The target was N-acetylmannosaminyltransferase from Streptococcus.

Target sequence: MNSFNLMGVRIDPLTMDETVQEVEKFVIEQRPLHLMGVNADKINQCQSDEAIKKIVNESEIINADGASVVLASRFLGYQVPERVAGIDLMQRLLKLADEKSYSVYFFGAKEEVLQDMLQNFKEEYPNLRVVGHRNGYFSEEDEQDIQEDIREKNPDFVLLELLHLKRIHHPKIYG

Starting minibinder sequence: MRKLLFVPIDSKDPEEVEAIKKYAFNLAKKLKEESDPDDEYAIMFIDINTGEYEQVDYDPDNQ

Folding the sequences together gives this model.
């Protein structure tokens, strides 16, 4: 891995596959991993805020997360094999969980959205173990029961799809 | 074994983003406190709108 510096930020030119493997090592081998994907906005923040720049550069892995970062790096002559964007990384981690039959608990979303996701998972990820699910409509009284359910199901992954959390103090708010 | 909370964030409101992150950390704390002592948690935040992502270990001594 031939890391390089782009405007004071270290970029680790990993592929998507290599990044997925590092996350799996974290999960299975219990190795600490601070991983960050940086785009142009993050690099610009690093230009004006030395504290942010230090935090970013202390990460173990810093992926090129934006098309502009990839293009600028290649224009400057650096080898960057591909963009590693967060939504694509999430999809690849779900595929890994399917291949390895890891367990997943879904917590959040409107009930309709949750049911659509569960159906899509059955079709796309037939080996993925969905051990439980709960929509994002809950009150403070429900939180202990939800936490206990997640603990009892003991999932490897929890997918937390909460939207508008500042409205969840009462049961009419969802993720 | 480490457990991973995936937290996709589809909000452009900075206050809502911070509330989501705070909730995710609190959930990890609650799960860790009442689980097998050998279980460890990490959180992966994925900002769907910016494409930014970050995985951090949950460490109750460093929160």
């Amino acid at each position: 891995m031939n890391s390089f510096n782009l405007m004071g930020v270290r970029i680790d030119p990993l592929t998507m596959d290599e990044t997925v493997q590092e996350v799996e090592k974290f999960v299975i081998e219990q190795r600490p991993l601070h991983l960050m994907g940086v785009n142009a906005d993050k690099i610009n923040q690093c230009q004006s805020d030395e504290a942010i720049k230090k935090i970013v550069n202390e990460s173990e892995i810093i992926n090129a997360d934006g098309a502009s970062v990839v293009l600028a790096s290649r224009f400057l002559g650096y080898q960057v094999p591909e963009r590693v964007a967060g939504i694509d990384l999430m999809q690849r981690l779900l595929k890994l969980a399917d291949e390895k039959s890891y367990s997943v608990y879904f917590f959040g979303a409107k009930e309709e959205v949750l049911q659509d996701m569960l159906q899509n998972f059955k079709e796309e990820y037939p080996n993925l173990r969905v051990v439980g699910h709960r929509n994002g409509y809950f009150s403070e009284e429900d939180e202990q029961d939800i936490q206990e359910d997640i603990r009892e199901k003991n999932p490897d992954f929890v997918l937390l799809e909460l939207l508008h959390l500042k409205r969840i103090h009462h049961p009419k708010i969802y993720g | 074994m480490r457990k991973l909370l995936f937290v996709p964030i589809d909000s452009k409101d900075p206050e809502e983003v911070e509330a989501i992150k705070k909730y995710a950390f609190n959930l990890a704390k609650k799960l860790k406190e009442e689980s097998d002592p050998d279980d460890e948690y990490a959180i992966m935040f994925i900002d769907i709108n910016t494409g930014e992502y970050e995985q951090v270990d949950y460490d109750p001594d460093n929160q």

All structures and binding effects described here were computed, and would need to be confirmed by experiment.

## Mutant 1: A24L

The starting design served as the first template. Its A24, in the first helix, only grazed target L160. With the substitution A24L, the modelled interface deteriorated sharply, and the mutant could not be placed reliably on the target. The position may have had too little room for leucine, either against the target or within the binder's own fold.

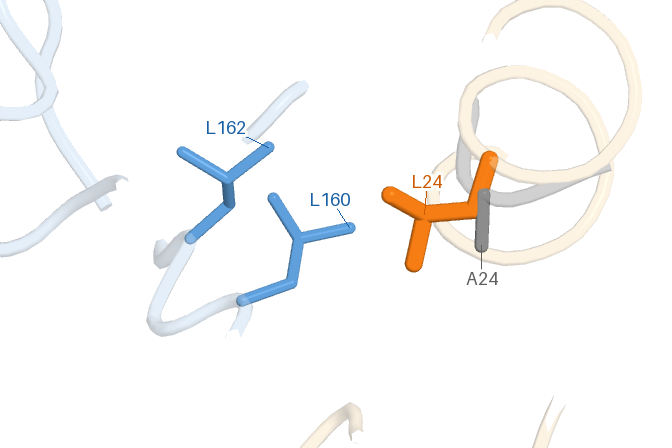
A24L laid onto the template's pose, with the old side chain in gray, the new one in orange and target L160 and L162 in blue. In every panel, a dashed line is a polar contact in that particular model; the text goes by what most predictions agree on, which may be fewer bonds.

## Mutant 2: L27I and I48L

Binder L27, in the same helix, packed against target F107 and L160, while loop residue I48 brushed target I87. Together, L27I and I48L were predicted to be damaging. No dependable pose emerged. Both substitutions preserved size and hydrophobicity, so side-chain shape probably mattered, although the responsible position could not be identified.

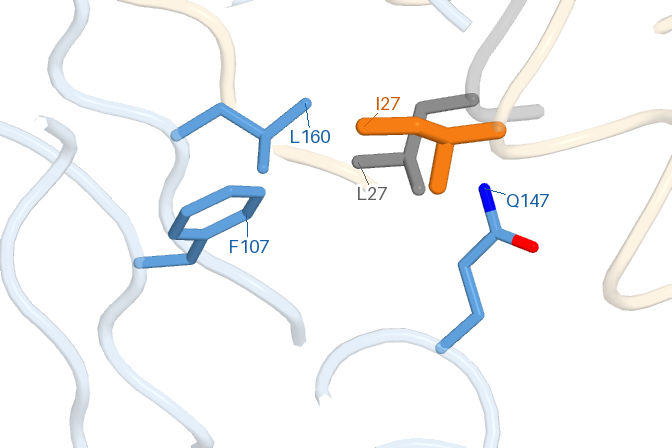
L27I beside target F107, Q147 and L160.

## Mutant 3: L4Y

L4Y altered the binder's first strand, where L4 formed backbone hydrogen bonds with target D156 and V158 and rested against F157. The substitution was predicted to be severely damaging, leaving the binding mode uncertain. A long, rigid tyrosine may have crowded the site and prevented the two backbones from pairing.

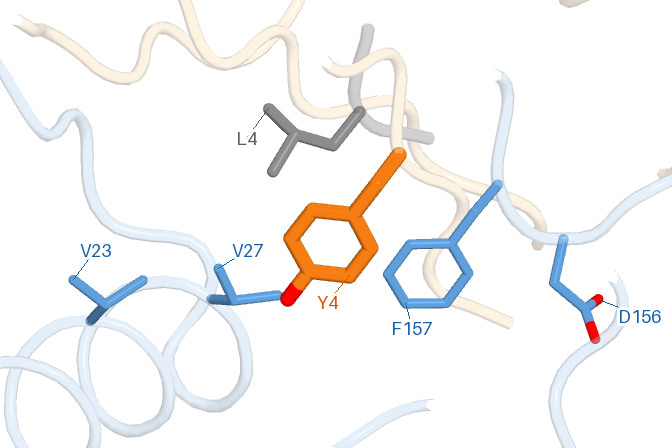
L4Y near target V23, V27, D156 and F157.

## Mutant 4: I46W

In the binder's second strand, I46 lay against target G86 and M90. The modelled interface deteriorated when I46W was introduced, and no convincing complex was obtained. Tryptophan, the largest side chain, was probably too bulky to fit so near the target's backbone at G86.

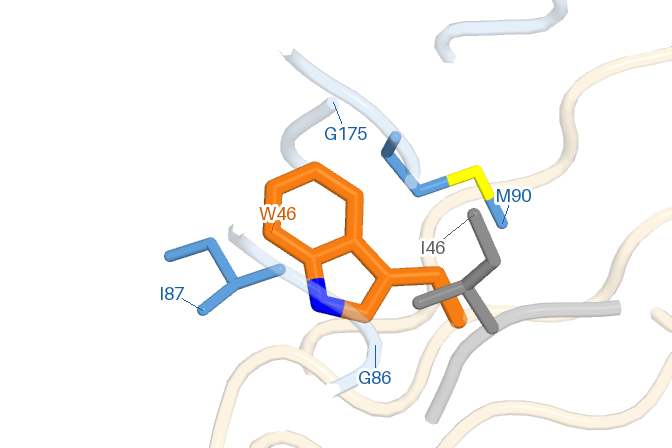
I46W with target G86, I87 and M90.

## Mutant 5: E34G

Binder E34, in the first helix, packed against target R151 and formed a salt bridge with it. E34G was predicted to be advantageous, and this mutant became the template.

Glycine scarcely reached R151. Elsewhere, binder K3 gained a hydrogen bond to the backbone of target P155 and binder M44 met target L89, while binder E52 lost its packing on target N39. Exposed salt bridges often contribute little because water competes for both charges, and removing this one may have let the binder settle differently.

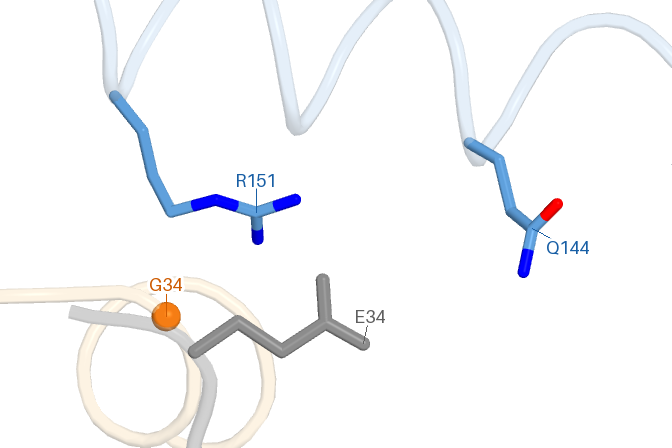
E34G opposite target Q144 and R151.

## Mutant 6: L4I and I46F

This mutant combined L4I, at the binder position paired with target D156 and V158 and touching F157, with I46F, at the position facing target G86 and M90. The pair was predicted to be tolerated, with no real gain, and the template was retained.

Binder I4 kept its predecessor's contacts and added target V27, while F46 added target L89. Neighboring contacts shifted both ways, with losses that included binder M44 on L89. Both sites seemed to accept these hydrophobic replacements, though opposing effects could have cancelled.

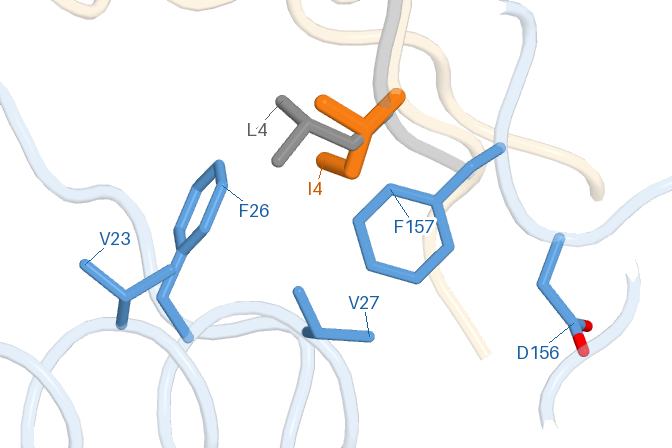
L4I among target V23, F26, V27, D156 and F157.

## Mutant 7: D57I

Binder D57, in the third strand, touched target P32. With D57I, the modelled interface deteriorated. Isoleucine kept that contact and reached target F26, but binder E54 lost its hydrogen bond and packing with target H34. The added hydrophobic contact may have come at the cost of displacing the strand.

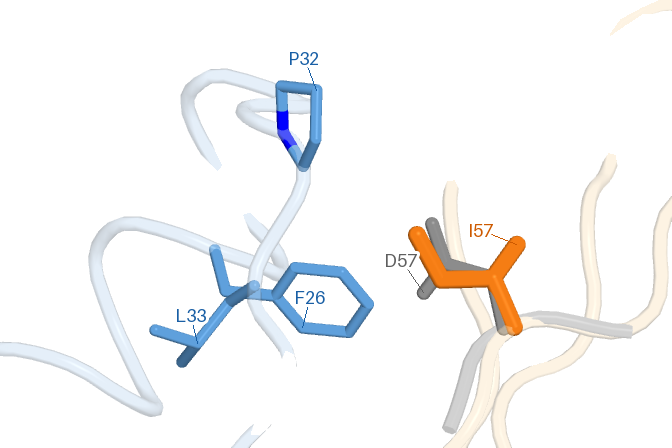
D57I near target F26, P32 and L33.

## Mutant 8: L5N and D39E

L5N replaced a first-strand leucine that packed on target V158, and D39E lengthened a loop residue that barely met target N154. The combination was predicted to be highly damaging, and the mutant found no well-defined position on the target. Placing a polar amide against valine was the likelier cause, but the substitutions were not examined separately.

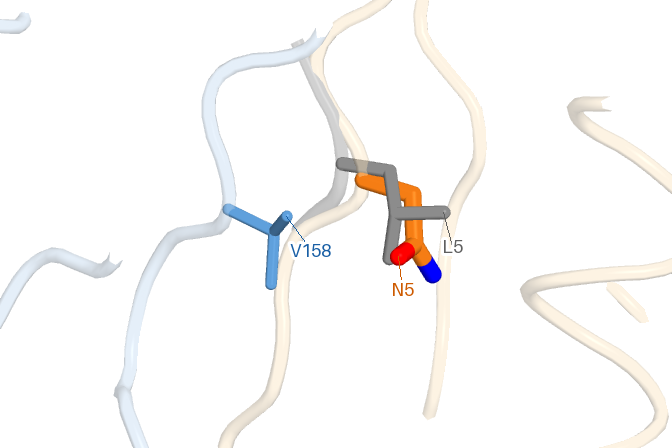
L5N laid onto the template's pose beside target V158.

## Mutant 9: F6M

Binder F6 hydrogen-bonded through its backbone to target V158 and L160, and its ring packed against L93, F157 and L159. The modelled interface improved with F6M, which was carried into the template.

Methionine preserved the backbone bonds and the packing on L93 and F157, exchanging L159 for L94. Binder G51 also gained a backbone hydrogen bond with target G86 and binder V56 packed on target H34, although binder T50 lost its bond to target N39. A flexible hydrophobic chain probably followed this nonpolar surface better than a rigid ring.

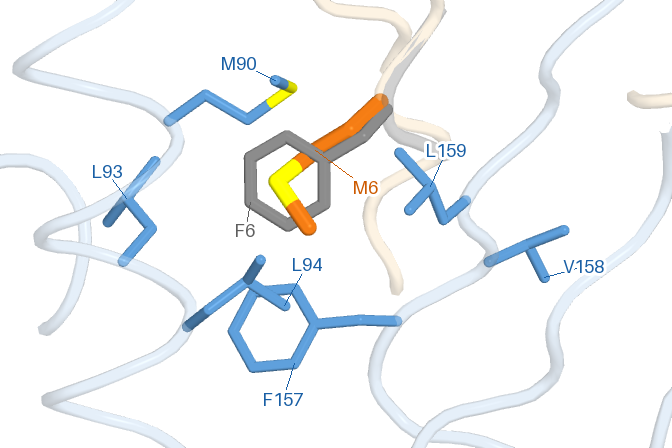
F6M among target M90, L93, L94, F157 and L159.

## Mutant 10: I46V

In the current template, binder I46 contacted target G86, I87 and M90. I46V left the modelled interface essentially unchanged and was not adopted. Valine kept G86 and I87 but no longer reached M90, and binder E16 traded contacts with target H164 and L165 for one with K166. Position 46 thus appeared to accept a range of hydrophobic sizes short of tryptophan.

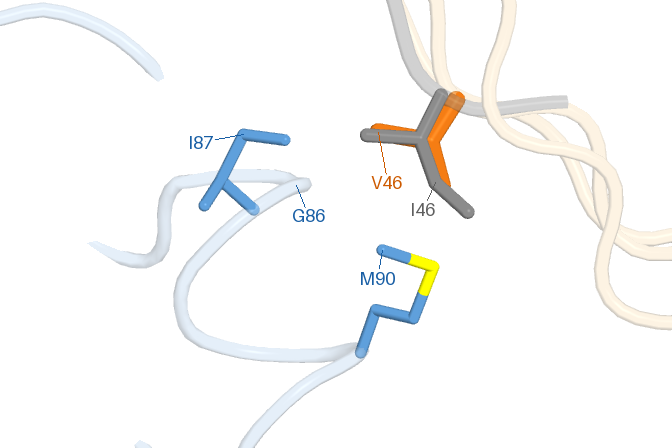
I46V facing target G86, I87 and M90.

## Mutant 11: L4R and A42K

L4R changed the binder leucine that lay against target F157 and paired with D156 and V158. A42K changed a second-strand alanine with no consistent target contact. The modelled interface deteriorated greatly, and no trustworthy pose remained. Burying positive charge near nonpolar residues is costly, and either substitution could have incurred that penalty.

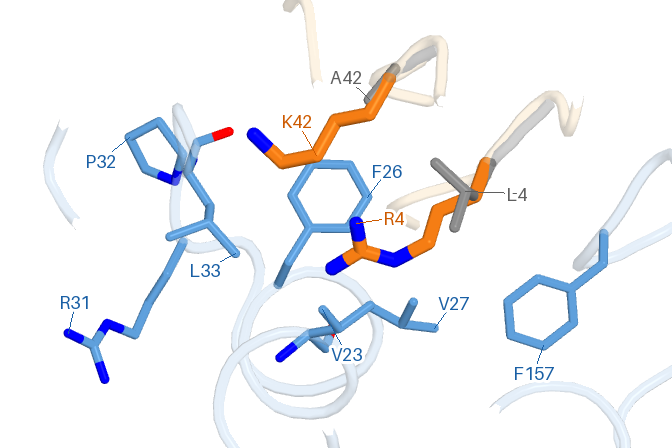
L4R and A42K laid onto the template's pose near target V23, F26, V27 and F157.

## Mutant 12: V7F

Binder V7, in the first strand, packed on target L160. V7F was predicted to be damaging. Phenylalanine still touched L160, but binder M6 lost target L94, binder L27 lost target F107, and binder E16 lost its hydrogen bond to target H164. The larger ring may have wedged the surfaces apart.

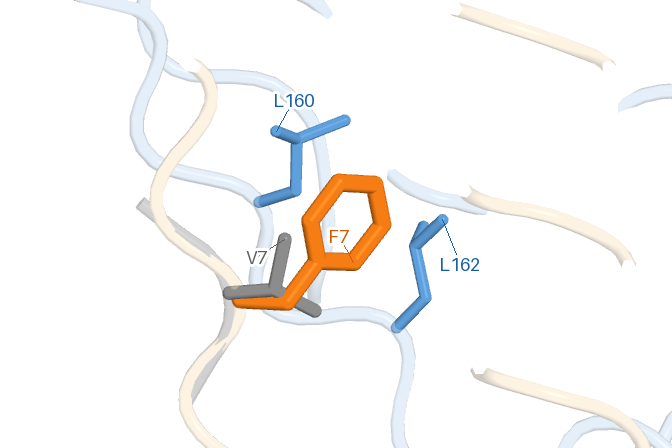
V7F next to target L160 and L162.

## Mutant 13: E52R

E52R reversed a charge in the binder's third strand, where E52 packed on target N39 and hydrogen-bonded through its backbone to D65. The modelled interface deteriorated. Arginine only skimmed target G37, N39 and D65, and binder E54 lost its hydrogen bond and V56 its packing with target H34. Despite the nearby acidic D65, the longer, positive side chain seemed to unsettle the strand.

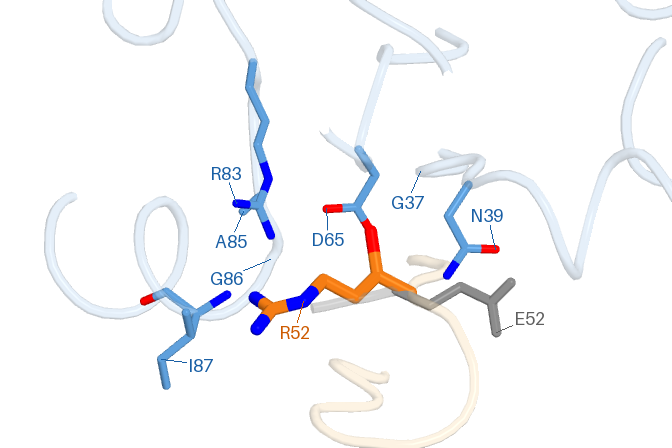
E52R near target G37, N39, D65 and R83.

## Mutant 14: K30E and M44L

Binder K30, in the first helix, touched target Q147 and made a backbone hydrogen bond to R151, while second-strand M44 packed on target L89 and L93. K30E with M44L was predicted to be damaging.

Glutamate preserved the lysine's contacts, but leucine hardly reached either partner, and binder I46 lost target I87, among other losses. The shorter reach of leucine offered a plausible explanation, though the charge reversal could also have contributed.

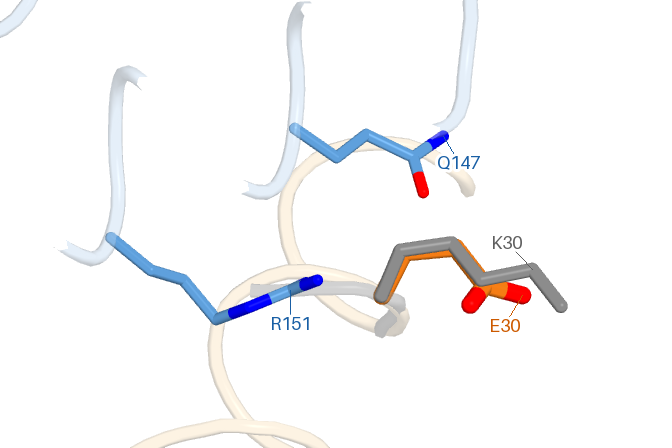
K30E beside target Q147 and R151.

## Mutant 15: K3A and A24P

Binder K3, in the first strand, hydrogen-bonded to target N154 and the backbone of P155 and packed on D156. Helical A24 lightly touched target L160. Combining K3A and A24P was predicted to be very damaging, and the complex could not be modelled with confidence. Alanine lacks lysine's hydrogen-bonding amine and proline disrupts helices, so either might have been sufficient.

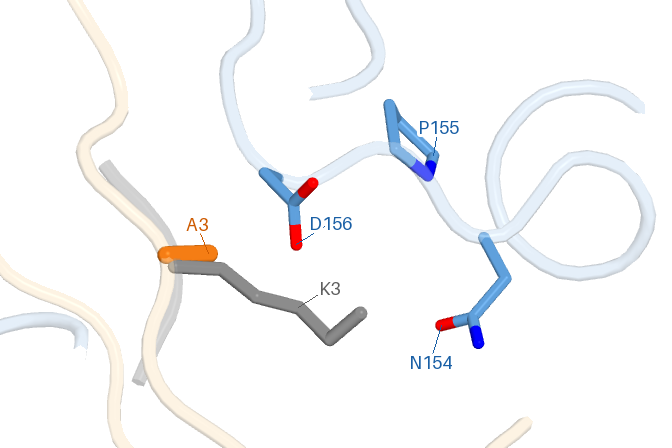
K3A laid onto the template's pose beside target N154, P155 and D156.

## Mutant 16: K3E and K30R

K3E replaced the same binder lysine facing target N154, P155 and D156, and K30R replaced the one contacting target Q147 and R151. The modelled interface deteriorated drastically, with no reliable binding arrangement. Glutamate could not donate lysine's side-chain hydrogen bonds and may have been repelled by D156. This again pointed to K3, although it was never changed alone.

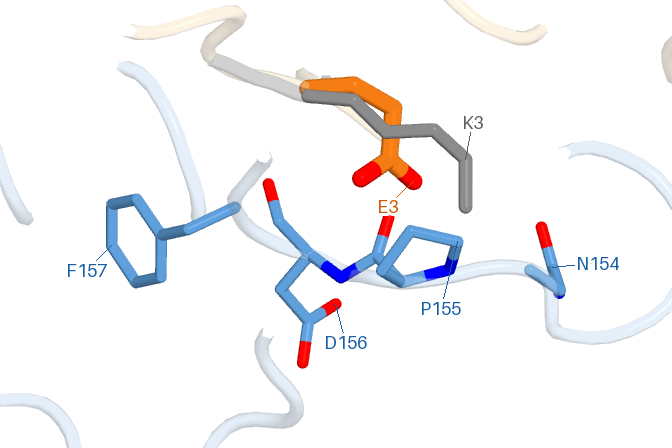
K3E laid onto the template's pose near target N154, P155, D156 and F157.

## Mutant 17: Q55L

Binder Q55, in the third strand, packed on target L35 and paired with its backbone. Q55L was predicted to be advantageous and entered the template.

Leucine retained both interactions and added target V23, F26 and L33. Binder M1 also gained contact with target V27, and binder D57 with F26. The polar glutamine had apparently faced a hydrophobic patch that leucine could cover more favorably.

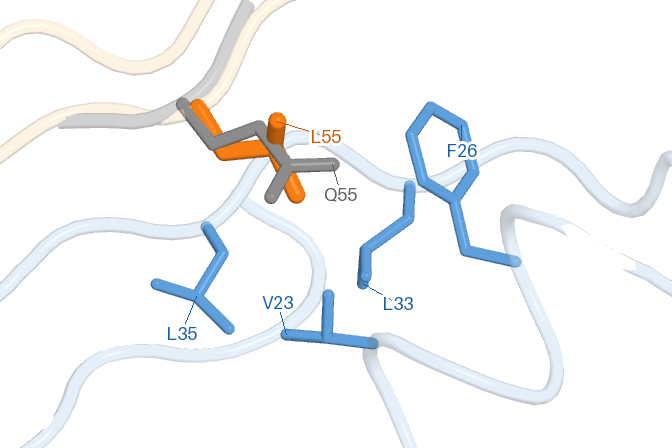
Q55L among target V23, F26, L33 and L35.

## Mutant 18: V56K and D57L

Further along that strand, binder V56 rested on target H34 and binder D57 on target F26. With V56K and D57L, the modelled interface improved, and both were kept.

Each new side chain retained its predecessor's partner. Binder E52 gained packing on target K42, while binder M44 lost target L93 and binder L55 lost target L33. Leucine may have suited the aromatic F26 better than aspartate, but hydrophobicity alone could not explain the gain, given the earlier D57I result. Side-chain shape, the accompanying lysine or the presence of L55 could each have mattered.

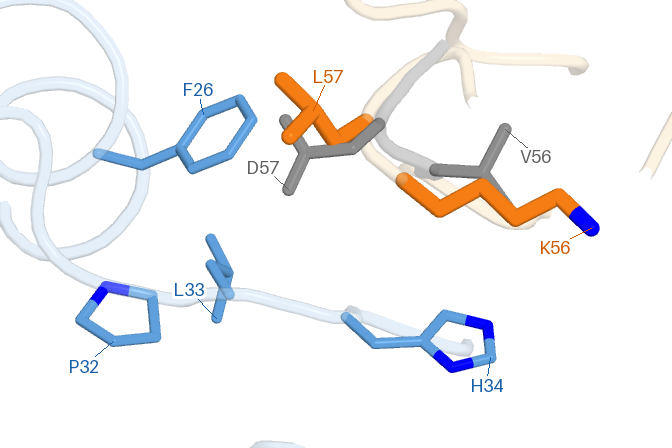
V56K and D57L with target F26, P32, L33 and H34.

## The resulting design

The best design was mutant 18, carrying F6M, E34G, Q55L, V56K and D57L. Its modelled interface was confidently placed and greatly improved over that of the starting design.

Final sequence: MRKLLMVPIDSKDPEEVEAIKKYAFNLAKKLKEGSDPDDEYAIMFIDINTGEYELKLYDPDNQ

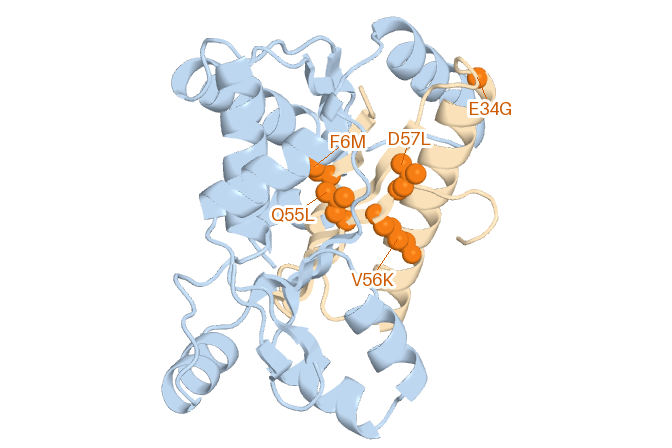
The final complex, with the target in pale blue, the binder in pale orange and side chains that differ from the start as orange spheres.

## What the predictions favor

The predictions favor a binder that pairs backbones with two stretches of the target: binder positions 4 and 6 with target D156, V158 and L160, and binder positions 53 and 55 with target G37 and L35. Binder Y53, never varied, also packed broadly and hydrogen-bonded to target N63 and the backbone of V84.

Around these pairings, the models prefer well-fitted hydrophobic side chains: leucine or isoleucine at binder position 4, methionine at 6, valine at 7, a moderately sized residue at 46, and leucine at 55 against target V23, F26 and L35. Paired substitutions less directly support keeping binder L5, L27 and M44, and adopting K56 with L57. Among charged positions, binder E52 and probably K3 are worth retaining, whereas the salt bridge to target R151 appeared dispensable.

The changes to avoid are added bulk in apparently tight sites, as with A24L, L4Y, V7F and I46W, and probably polar or charged groups against the target's nonpolar surface. Extra hydrophobic contact seemed most useful when the neighboring interactions largely survived.